# Substitutions in a minibinder against a RusA-like resolvase

The target is the Holliday junction resolvase RusA-like endonuclease from Maritalea, and the sequence shown may be one domain of it.

Target sequence: MIHLTCKHMPPSVNDCFANNRKTGGRHRTKRYATWANAAGYDLKAQKRNAFIAGAFTIAIVLDRKSMRSNSDIDNRVKPILDLLQTLDFIKDDKFCERLTVEKGTVEGGGFEIFLDEITVKEAA

Starting binder sequence: EEVYRYPGFELRIRRDGDYVRITVTFNSNDGVYIRFARFLQKYKRRYGYSAKLQLTGDSYVFTIRVSRRSAEGFLRRLREWIERNARQ

The two are predicted to dock like this:
């Protein structure tokens, strides 16, 4: 199990990714880059040799006091997964088999992550 | 092998040479995962266990290995935790 903490709450997904008029694709915004640089420093310090190449489950606790009122919890998920992939904690976010997100208390603010590599089997 | 059943949990305990193998099973949709992950993280350094996670249907199955020396203490903590977190 990989346990991570980060004091820097991501921007909403709508503020992290925007459409590129010239290419028609999506790109990371300046707001994403600013956040990812600060959050990346916190997460890299905890990385060691952690890397999940296969299927995984993730649980995210978002610090309630670090969020604006009326902010949806799912809007914070995609930036976090994108950063974890960029930092090589996970190979690809498409290998997520279970995602749990909740508001809670995180010491120091921001967010807390529990990552586990899993083996998926069909029930008998 | 010893099998203990609690509301929402199954605990299996087997000796495996110098290690004790412990299997904890619970429903992946119950929101229990975060609480169990915090328990495991809290005791990782103290007991030096290793763990693997399997998703079988709708169940999380943790397979935990702990040294025979550490097993008594770890299992006491684990059983206490399960009892506090078992559904009625």

All structures and binding effects here are computed rather than measured, and they may be mistaken.

## The binder's strands 4 and 5

Following Tyr60Pro, the binder is predicted to bind much more weakly than the starting design, which remains the reference. Tyr60, on strand 5, hydrogen bonds to target Thr57 and packs against both Thr57 and Arg98. With proline, no reliable bound structure emerges. Proline lacks the aromatic ring and has no backbone NH for strand pairing, so it may disturb the binder's fold as well as the contact.

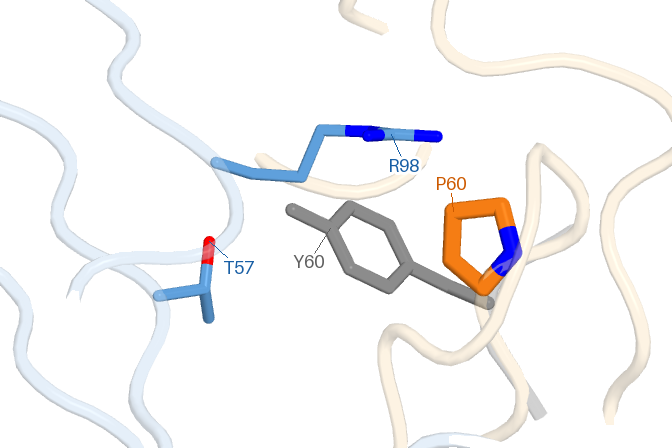
Tyr60Pro laid onto the earlier design's pose, with the old side chain in gray, the new one in orange, and target Thr57 and Arg98 in blue. Throughout, dashed lines are the polar contacts of just the one model drawn; the description keeps to bonds found in a majority of the models.

According to the structural model, Leu53Ala decreases binding, and the candidate is dropped. Leu53, on strand 4, packs against target Asp116 and Ile118 and makes a backbone hydrogen bond with Thr119. Alanine keeps only the Asp116 contact. The leucine probably provides a hydrophobic anchor that helps hold the two backbones together.

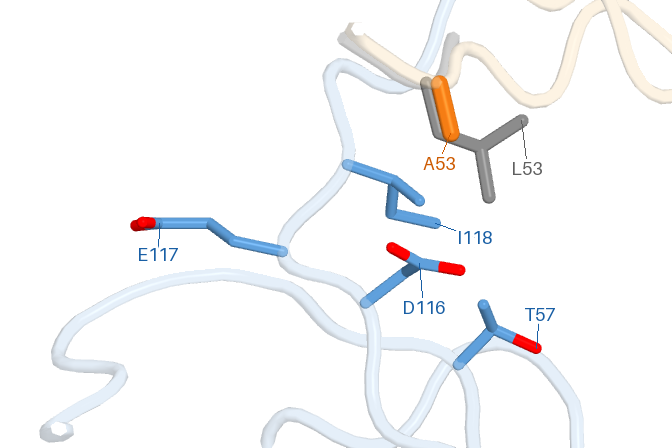
Leu53Ala with target Thr57, Asp116, Glu117 and Ile118.

If Asp58Gln + Tyr60His is tested, it should come out far behind the reference, so neither substitution is kept. In the reference, the binder's loop residue Asp58 forms a salt bridge with target Arg98, against which Tyr60 also packs. The candidate has no dependable docked arrangement. Removing the charge and shrinking the ring could each weaken the hold on Arg98, but their effects cannot be separated.

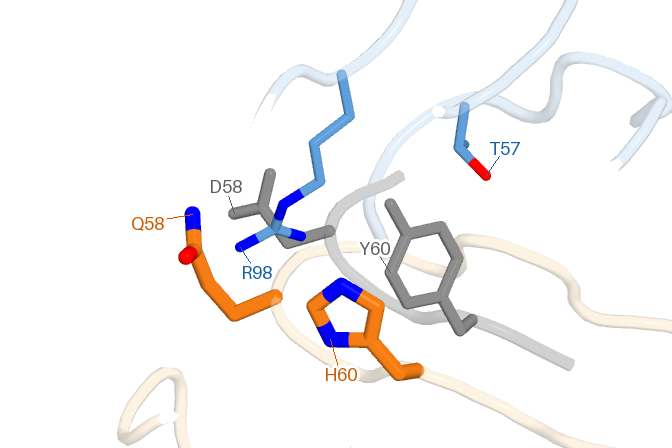
Asp58Gln + Tyr60His with target Thr57 and Arg98.

## Helix 1 and the strand residues at the interface

Ala37Leu is evaluated for its effect on binding, and the computed call is favorable, making this candidate the reference. Both side chains pack from helix 1 against target Met1 and Phe114, but leucine presumably fills this hydrophobic patch more completely.

Neighboring contacts shift too. Binder Tyr33 and Ile34 reach target Thr100, and binder Arg38 gains a hydrogen bond to the backbone of target Thr105. Meanwhile, Tyr33 leaves target Phe114 and Asp116, and binder Tyr60 loses its hydrogen bond to target Thr57.

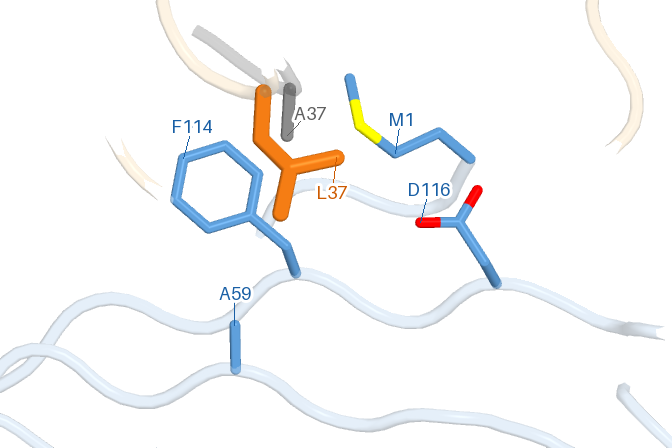
Ala37Leu with target Met1, Ala59, Phe114 and Asp116.

If we introduce Ile34Ala + Leu55Tyr, we expect much looser binding, and the reference stands. Ile34, on helix 1, covers target Ala59, Val61, Thr100 and Glu102. Leu55, on strand 4, packs against target Thr57, Arg98 and Ile118 while its backbone pairs with Thr119 and Lys121. The candidate cannot be placed on the target with confidence. A cavity at position 34, crowding at position 55, or both could be responsible.

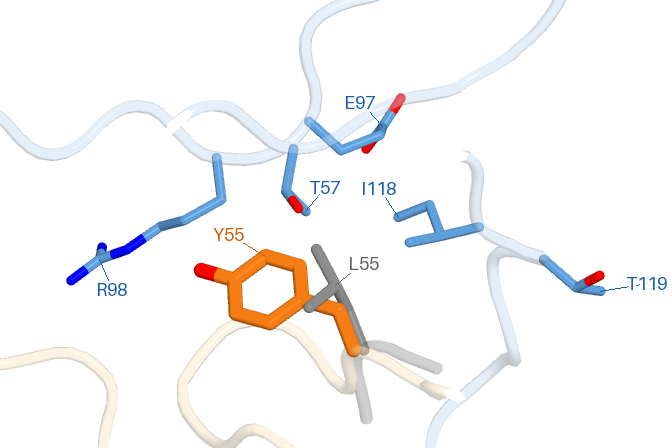
Leu55Tyr with target Thr57, Glu97, Arg98, Ile118 and Thr119.

Versus the reference, Leu53Lys is predicted to bind worse and is set aside. Lysine still packs against target Asp116 and Ile118, and it adds a salt bridge with Asp116 and a hydrogen bond to Thr57. However, the backbone bond to Thr119 disappears, as does the packing of binder Gln41, Leu55 and Tyr60 against target Met1, Ile118 and Arg98, respectively. The new polar contacts apparently do not repay the loss of the snug fit around leucine.

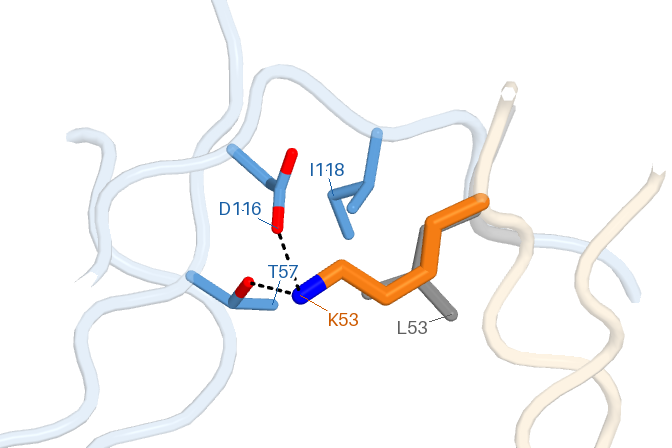
Leu53Lys with target Thr57, Asp116 and Ile118.

Following Arg38Leu + Leu53Ile, modelled binding is much weaker, and both substitutions are discarded. Arg38, on helix 1, forms a salt bridge with target Glu112, bonds to the Thr105 backbone and lies against Phe114. Leucine can supply neither polar interaction. At position 53, isoleucine branches closer to the backbone and may fit target Asp116 and Ile118 differently. No credible complex is obtained, and the loss cannot be assigned to either site.

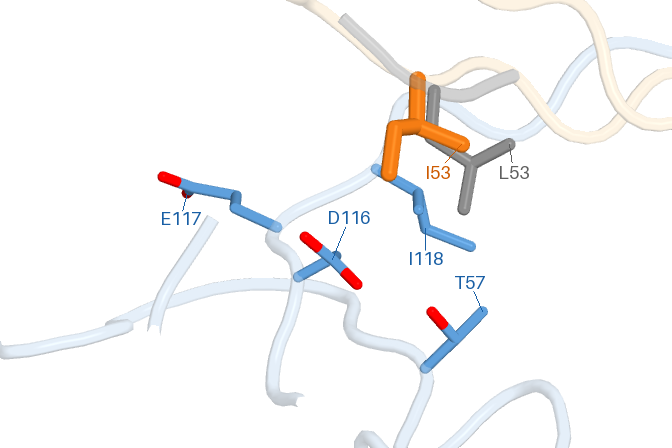
Leu53Ile with target Thr57, Asp116, Glu117 and Ile118.

According to the structural model, Gln41His + Ser59Ala increases binding, and both substitutions pass into the reference. On helix 1, histidine retains the glutamine's packing against target Met1 and His3 and adds a hydrogen bond to His3. Binder position 59, on strand 5, has no lasting target contact as either serine or alanine. The added bond is a plausible cause, although an indirect contribution from Ala59 is not excluded.

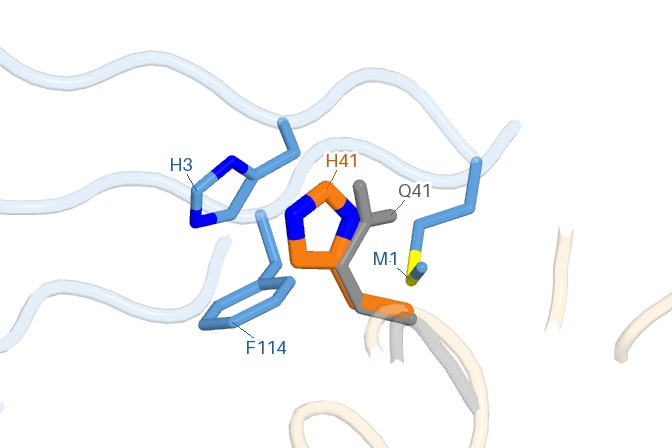
Gln41His with target Met1, His3 and Phe114.

If Leu37Phe + Thr56Ala is tested, it should fall far behind the reference, which is retained. Phenylalanine extends beyond target Met1 and Phe114 to Ile2, His3 and Asp116. On strand 4, Thr56 only grazes target residues Lys121 to Ala123, whereas alanine packs against Lys121.

Helix 1 also trades contacts. Binder Tyr33, Ile34 and Leu40 gain target Ala59, Phe114 and Met1, respectively, but the packing against target Thr100 and the bond to Thr105 are lost. The larger ring may displace the helix, though Thr56Ala could share the blame.

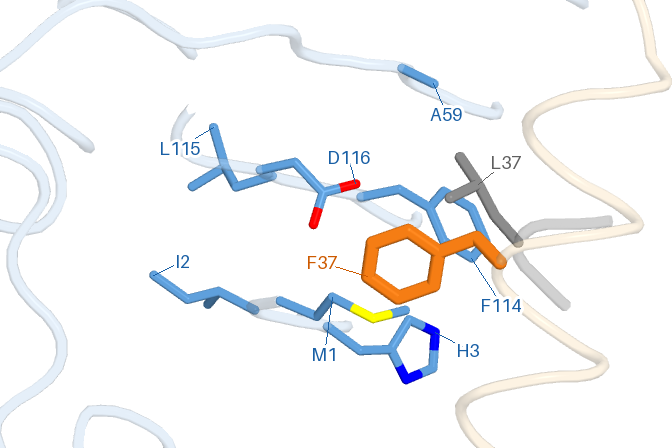
Leu37Phe with target Met1, Ile2, His3, Ala59, Phe114, Leu115 and Asp116.

## The loop before helix 1 and the paired strands

Gly31Ser is evaluated for binding, and the computed call is unfavorable, so glycine stays. Gly31 sits in the loop before helix 1 without a steady target contact. Serine brushes target Glu102 and binder Asp30 gains packing against target Thr100, but binder Leu53 loses its backbone bond to target Thr119. The loop may need a conformation that glycine adopts more easily, although the local contacts do not establish this.

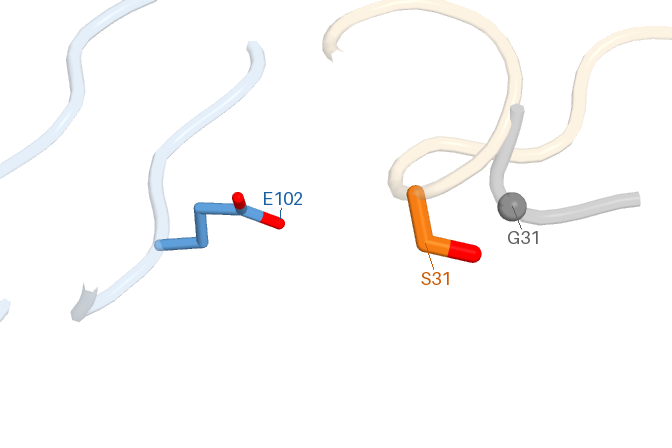
Gly31Ser with target Glu102.

If we introduce Leu55Ser + Tyr60Gln, the forecast is much looser binding, and the pair is not carried forward. Serine preserves the backbone bonds to target Thr119 and Lys121 but gives up leucine's packing against Thr57, Arg98 and Ile118. Gln60 still touches target Arg98. Binder Tyr33, Leu53 and Gly57 also lose contacts with target Thr100, Thr119 and Arg98, respectively. Together, these changes suggest that strand pairing needs support from nonpolar side chains.

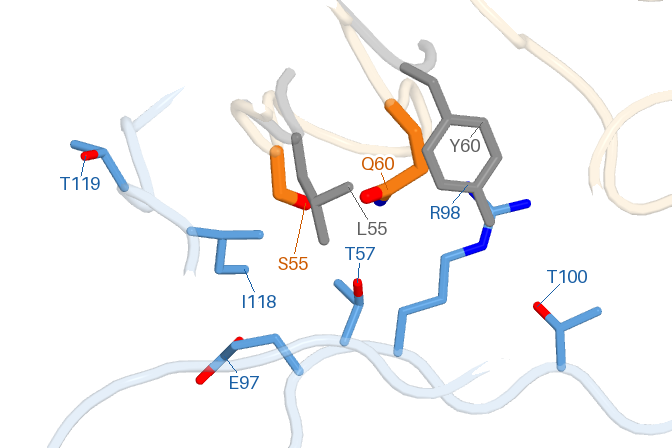
Leu55Ser + Tyr60Gln with target Thr57, Glu97, Arg98, Thr100, Ile118 and Thr119.

Versus the reference, Ala51Met is predicted to bind better and is adopted. Ala51, on strand 4, has no persistent contact with the target, while the longer methionine just reaches target Met1 and Asp116. It may fill space at the rim of the interface or suit the strand better, but such light contacts explain little by themselves.

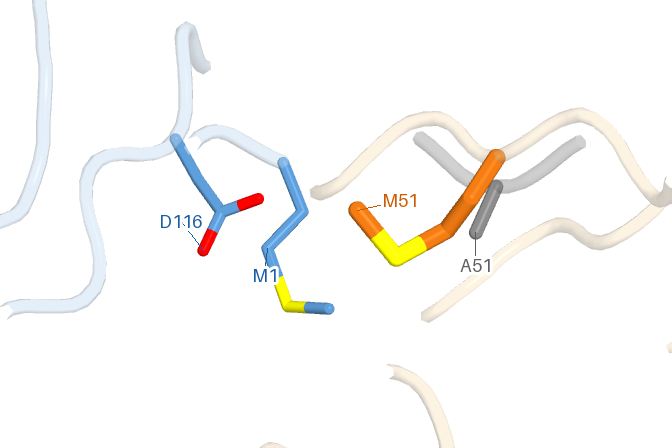
Ala51Met with target Met1 and Asp116.

Following Leu53Ala, now made alongside Leu37, His41 and Met51, the binder is expected to bind much more weakly, and leucine is retained. The backbone bond to target Thr119 survives this time, but packing against both Asp116 and Ile118 is gone. Binder Gly57 and Tyr60 also release target Arg98. The leucine side chain therefore seems to matter even where the backbone stays paired.

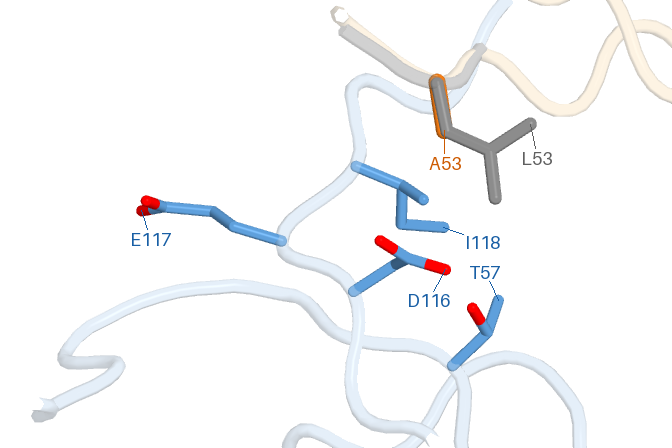
Leu53Ala with target Thr57, Asp116, Glu117 and Ile118.

## The helical face and its surroundings

According to the structural model, Tyr33Thr + Arg38Tyr decreases binding, leaving the reference unchanged. Tyr33 hydrogen bonds to target Thr57 and packs against Thr100, whereas threonine only skims Thr100. Tyr38 packs against target Val61, Glu112 and Phe114, but it exchanges the Glu112 salt bridge for a hydrogen bond and loses the Thr105 bond.

Binder Ser28 and Asp58 gain contacts with target Arg98, and binder His41 with Phe114, while binder Leu55 leaves target Thr57. These gains appear insufficient to offset the shorter side chain at position 33, the missing charge at position 38, or both.

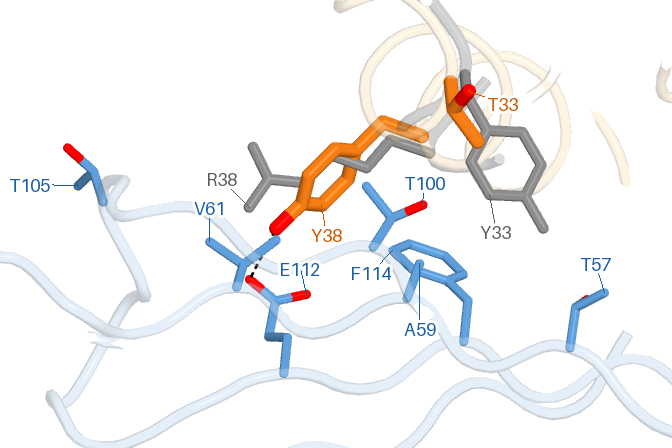
Tyr33Thr + Arg38Tyr with target Thr57, Ala59, Val61, Thr100, Thr105, Glu112 and Phe114.

If Leu37Gln + Met51Arg is tested, it should finish behind the reference, so it goes no further. Gln37 keeps target Phe114 and hydrogen bonds to Asp116 but leaves Met1. Arg51 packs against Met1 and forms a salt bridge with Asp116. Binder Arg38 gains target Val61, while binder Tyr33 and His41 lose target Thr100 and Met1, respectively. As with Leu53Lys, new polar bonds to Asp116 bring no predicted benefit, perhaps because they cost hydrophobic packing and displace bound water.

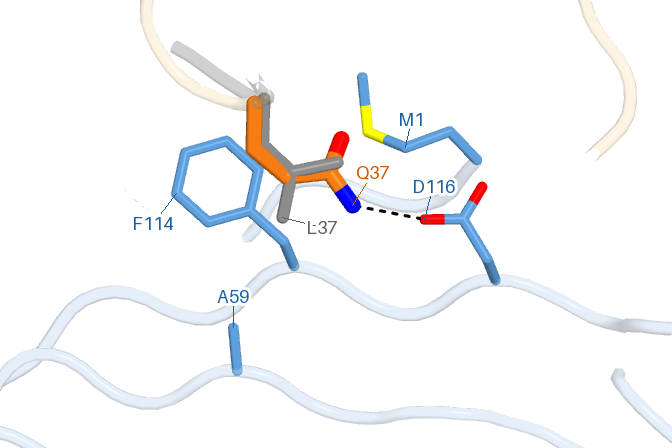
Leu37Gln with target Met1, Ala59, Phe114 and Asp116.

Ser28Asn + Arg84Glu is evaluated for binding, and the computed call is favorable, so this candidate becomes the reference. In the loop before helix 1, Ser28 hydrogen bonds to target Arg98, whereas asparagine only lightly touches Thr100. Position 84, on helix 2, has no steady target contact with either charge. Binder Tyr33 and Leu55 lose their contacts with target Thr57, and binder Gly57 loses its backbone bond to target Lys121. The contacts do not explain the improvement, and neither substitution can be credited alone.

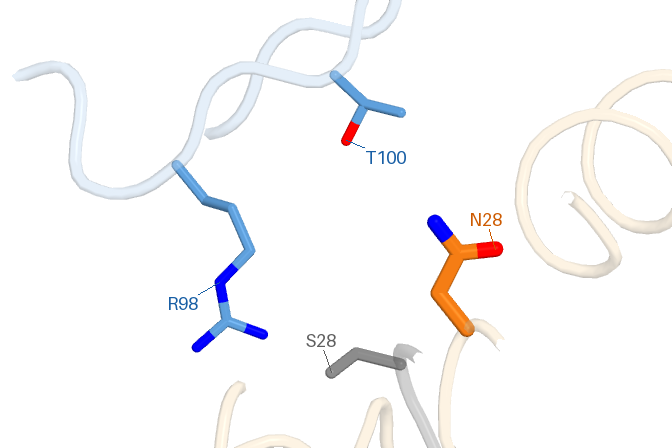
Ser28Asn with target Arg98 and Thr100.

## Strand 4 along the target's C-terminal strand

If we introduce Gln54Ala, we expect binding to hold about steady, and the reference keeps glutamine. Gln54 packs against target Lys121, while alanine makes only marginal contact with Thr119. Neighboring side chains on a strand point in opposite directions, so this one probably faces away from the surface that Leu53 and Leu55 cover and contributes little.

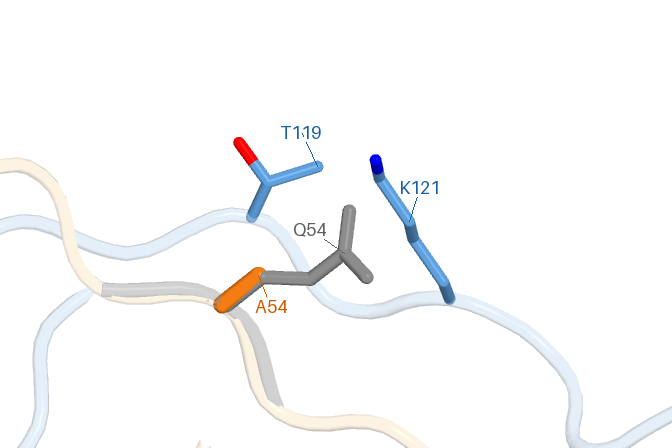
Gln54Ala with target Thr119 and Lys121.

Versus the reference, Leu53Ala + Gln54Ala is predicted to bind far worse and is rejected. Ala53 keeps the backbone bond to target Thr119 but loses Asp116 and Ile118. Ala54 trades packing against target Lys121 for faint contacts with Ile118 and Thr119. New contacts from binder Tyr33 and Leu55 to target Thr57, and from binder Asp58 to target Arg98, do not compensate. Because Gln54Ala alone is about neutral and Leu53Ala alone is unfavorable in earlier references, position 53 is the likely cause.

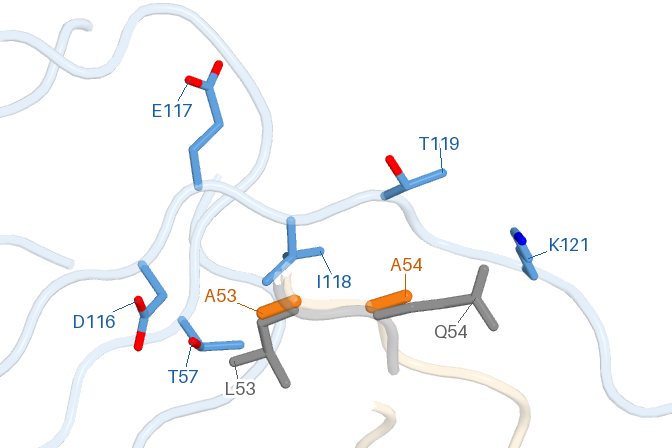
Leu53Ala + Gln54Ala with target Thr57, Asp116, Glu117, Ile118, Thr119 and Lys121.

## The complex as a whole

The best design carries Ser28Asn + Ala37Leu + Gln41His + Ala51Met + Ser59Ala + Arg84Glu. It is predicted to bind far better than the starting design, and its interface is modelled with confidence.

Final binder sequence: EEVYRYPGFELRIRRDGDYVRITVTFNNNDGVYIRFLRFLHKYKRRYGYSMKLQLTGDAYVFTIRVSRRSAEGFLRRLREWIEENARQ

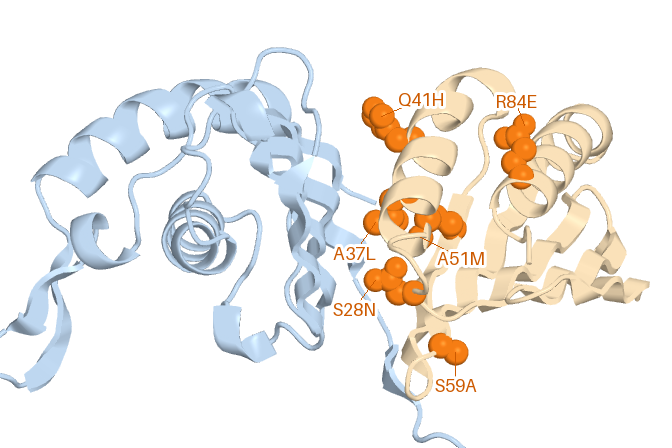
The final complex, with the target in pale blue, the binder in pale orange, and side chains that differ from the start as orange spheres.

## What the target wants from a binder

The predictions favor a binder strand that pairs with target Thr119 and Lys121 and presents leucines at positions 53 and 55 to cover target Asp116, Ile118 and Arg98. The evidence is clearest for Leu53, where both alanine and lysine fall short, while position 54 tolerates alanine. Binder Tyr60 also rests on target Arg98, and every candidate that replaces it fares much worse.

On helix 1, the predictions favor a medium-sized aliphatic side chain, Leu37, against target Met1 and Phe114. The best design also has Tyr33 on target Thr100, hydrophobic Ile34 over target Ala59 and Val61, positively charged Arg38 at target Glu112, and His41 hydrogen bonded to target His3, although these positions are only varied in pairs. At the margins, methionine is preferred to alanine at position 51, and glycine to serine at position 31.

The changes to avoid, on these predictions, are shrinking the strand leucines, placing proline at position 60, and trading nonpolar packing for polar bonds to target Asp116. With less certainty, the same applies to aromatic rings at positions 37 and 55 and to removing the charge at position 38.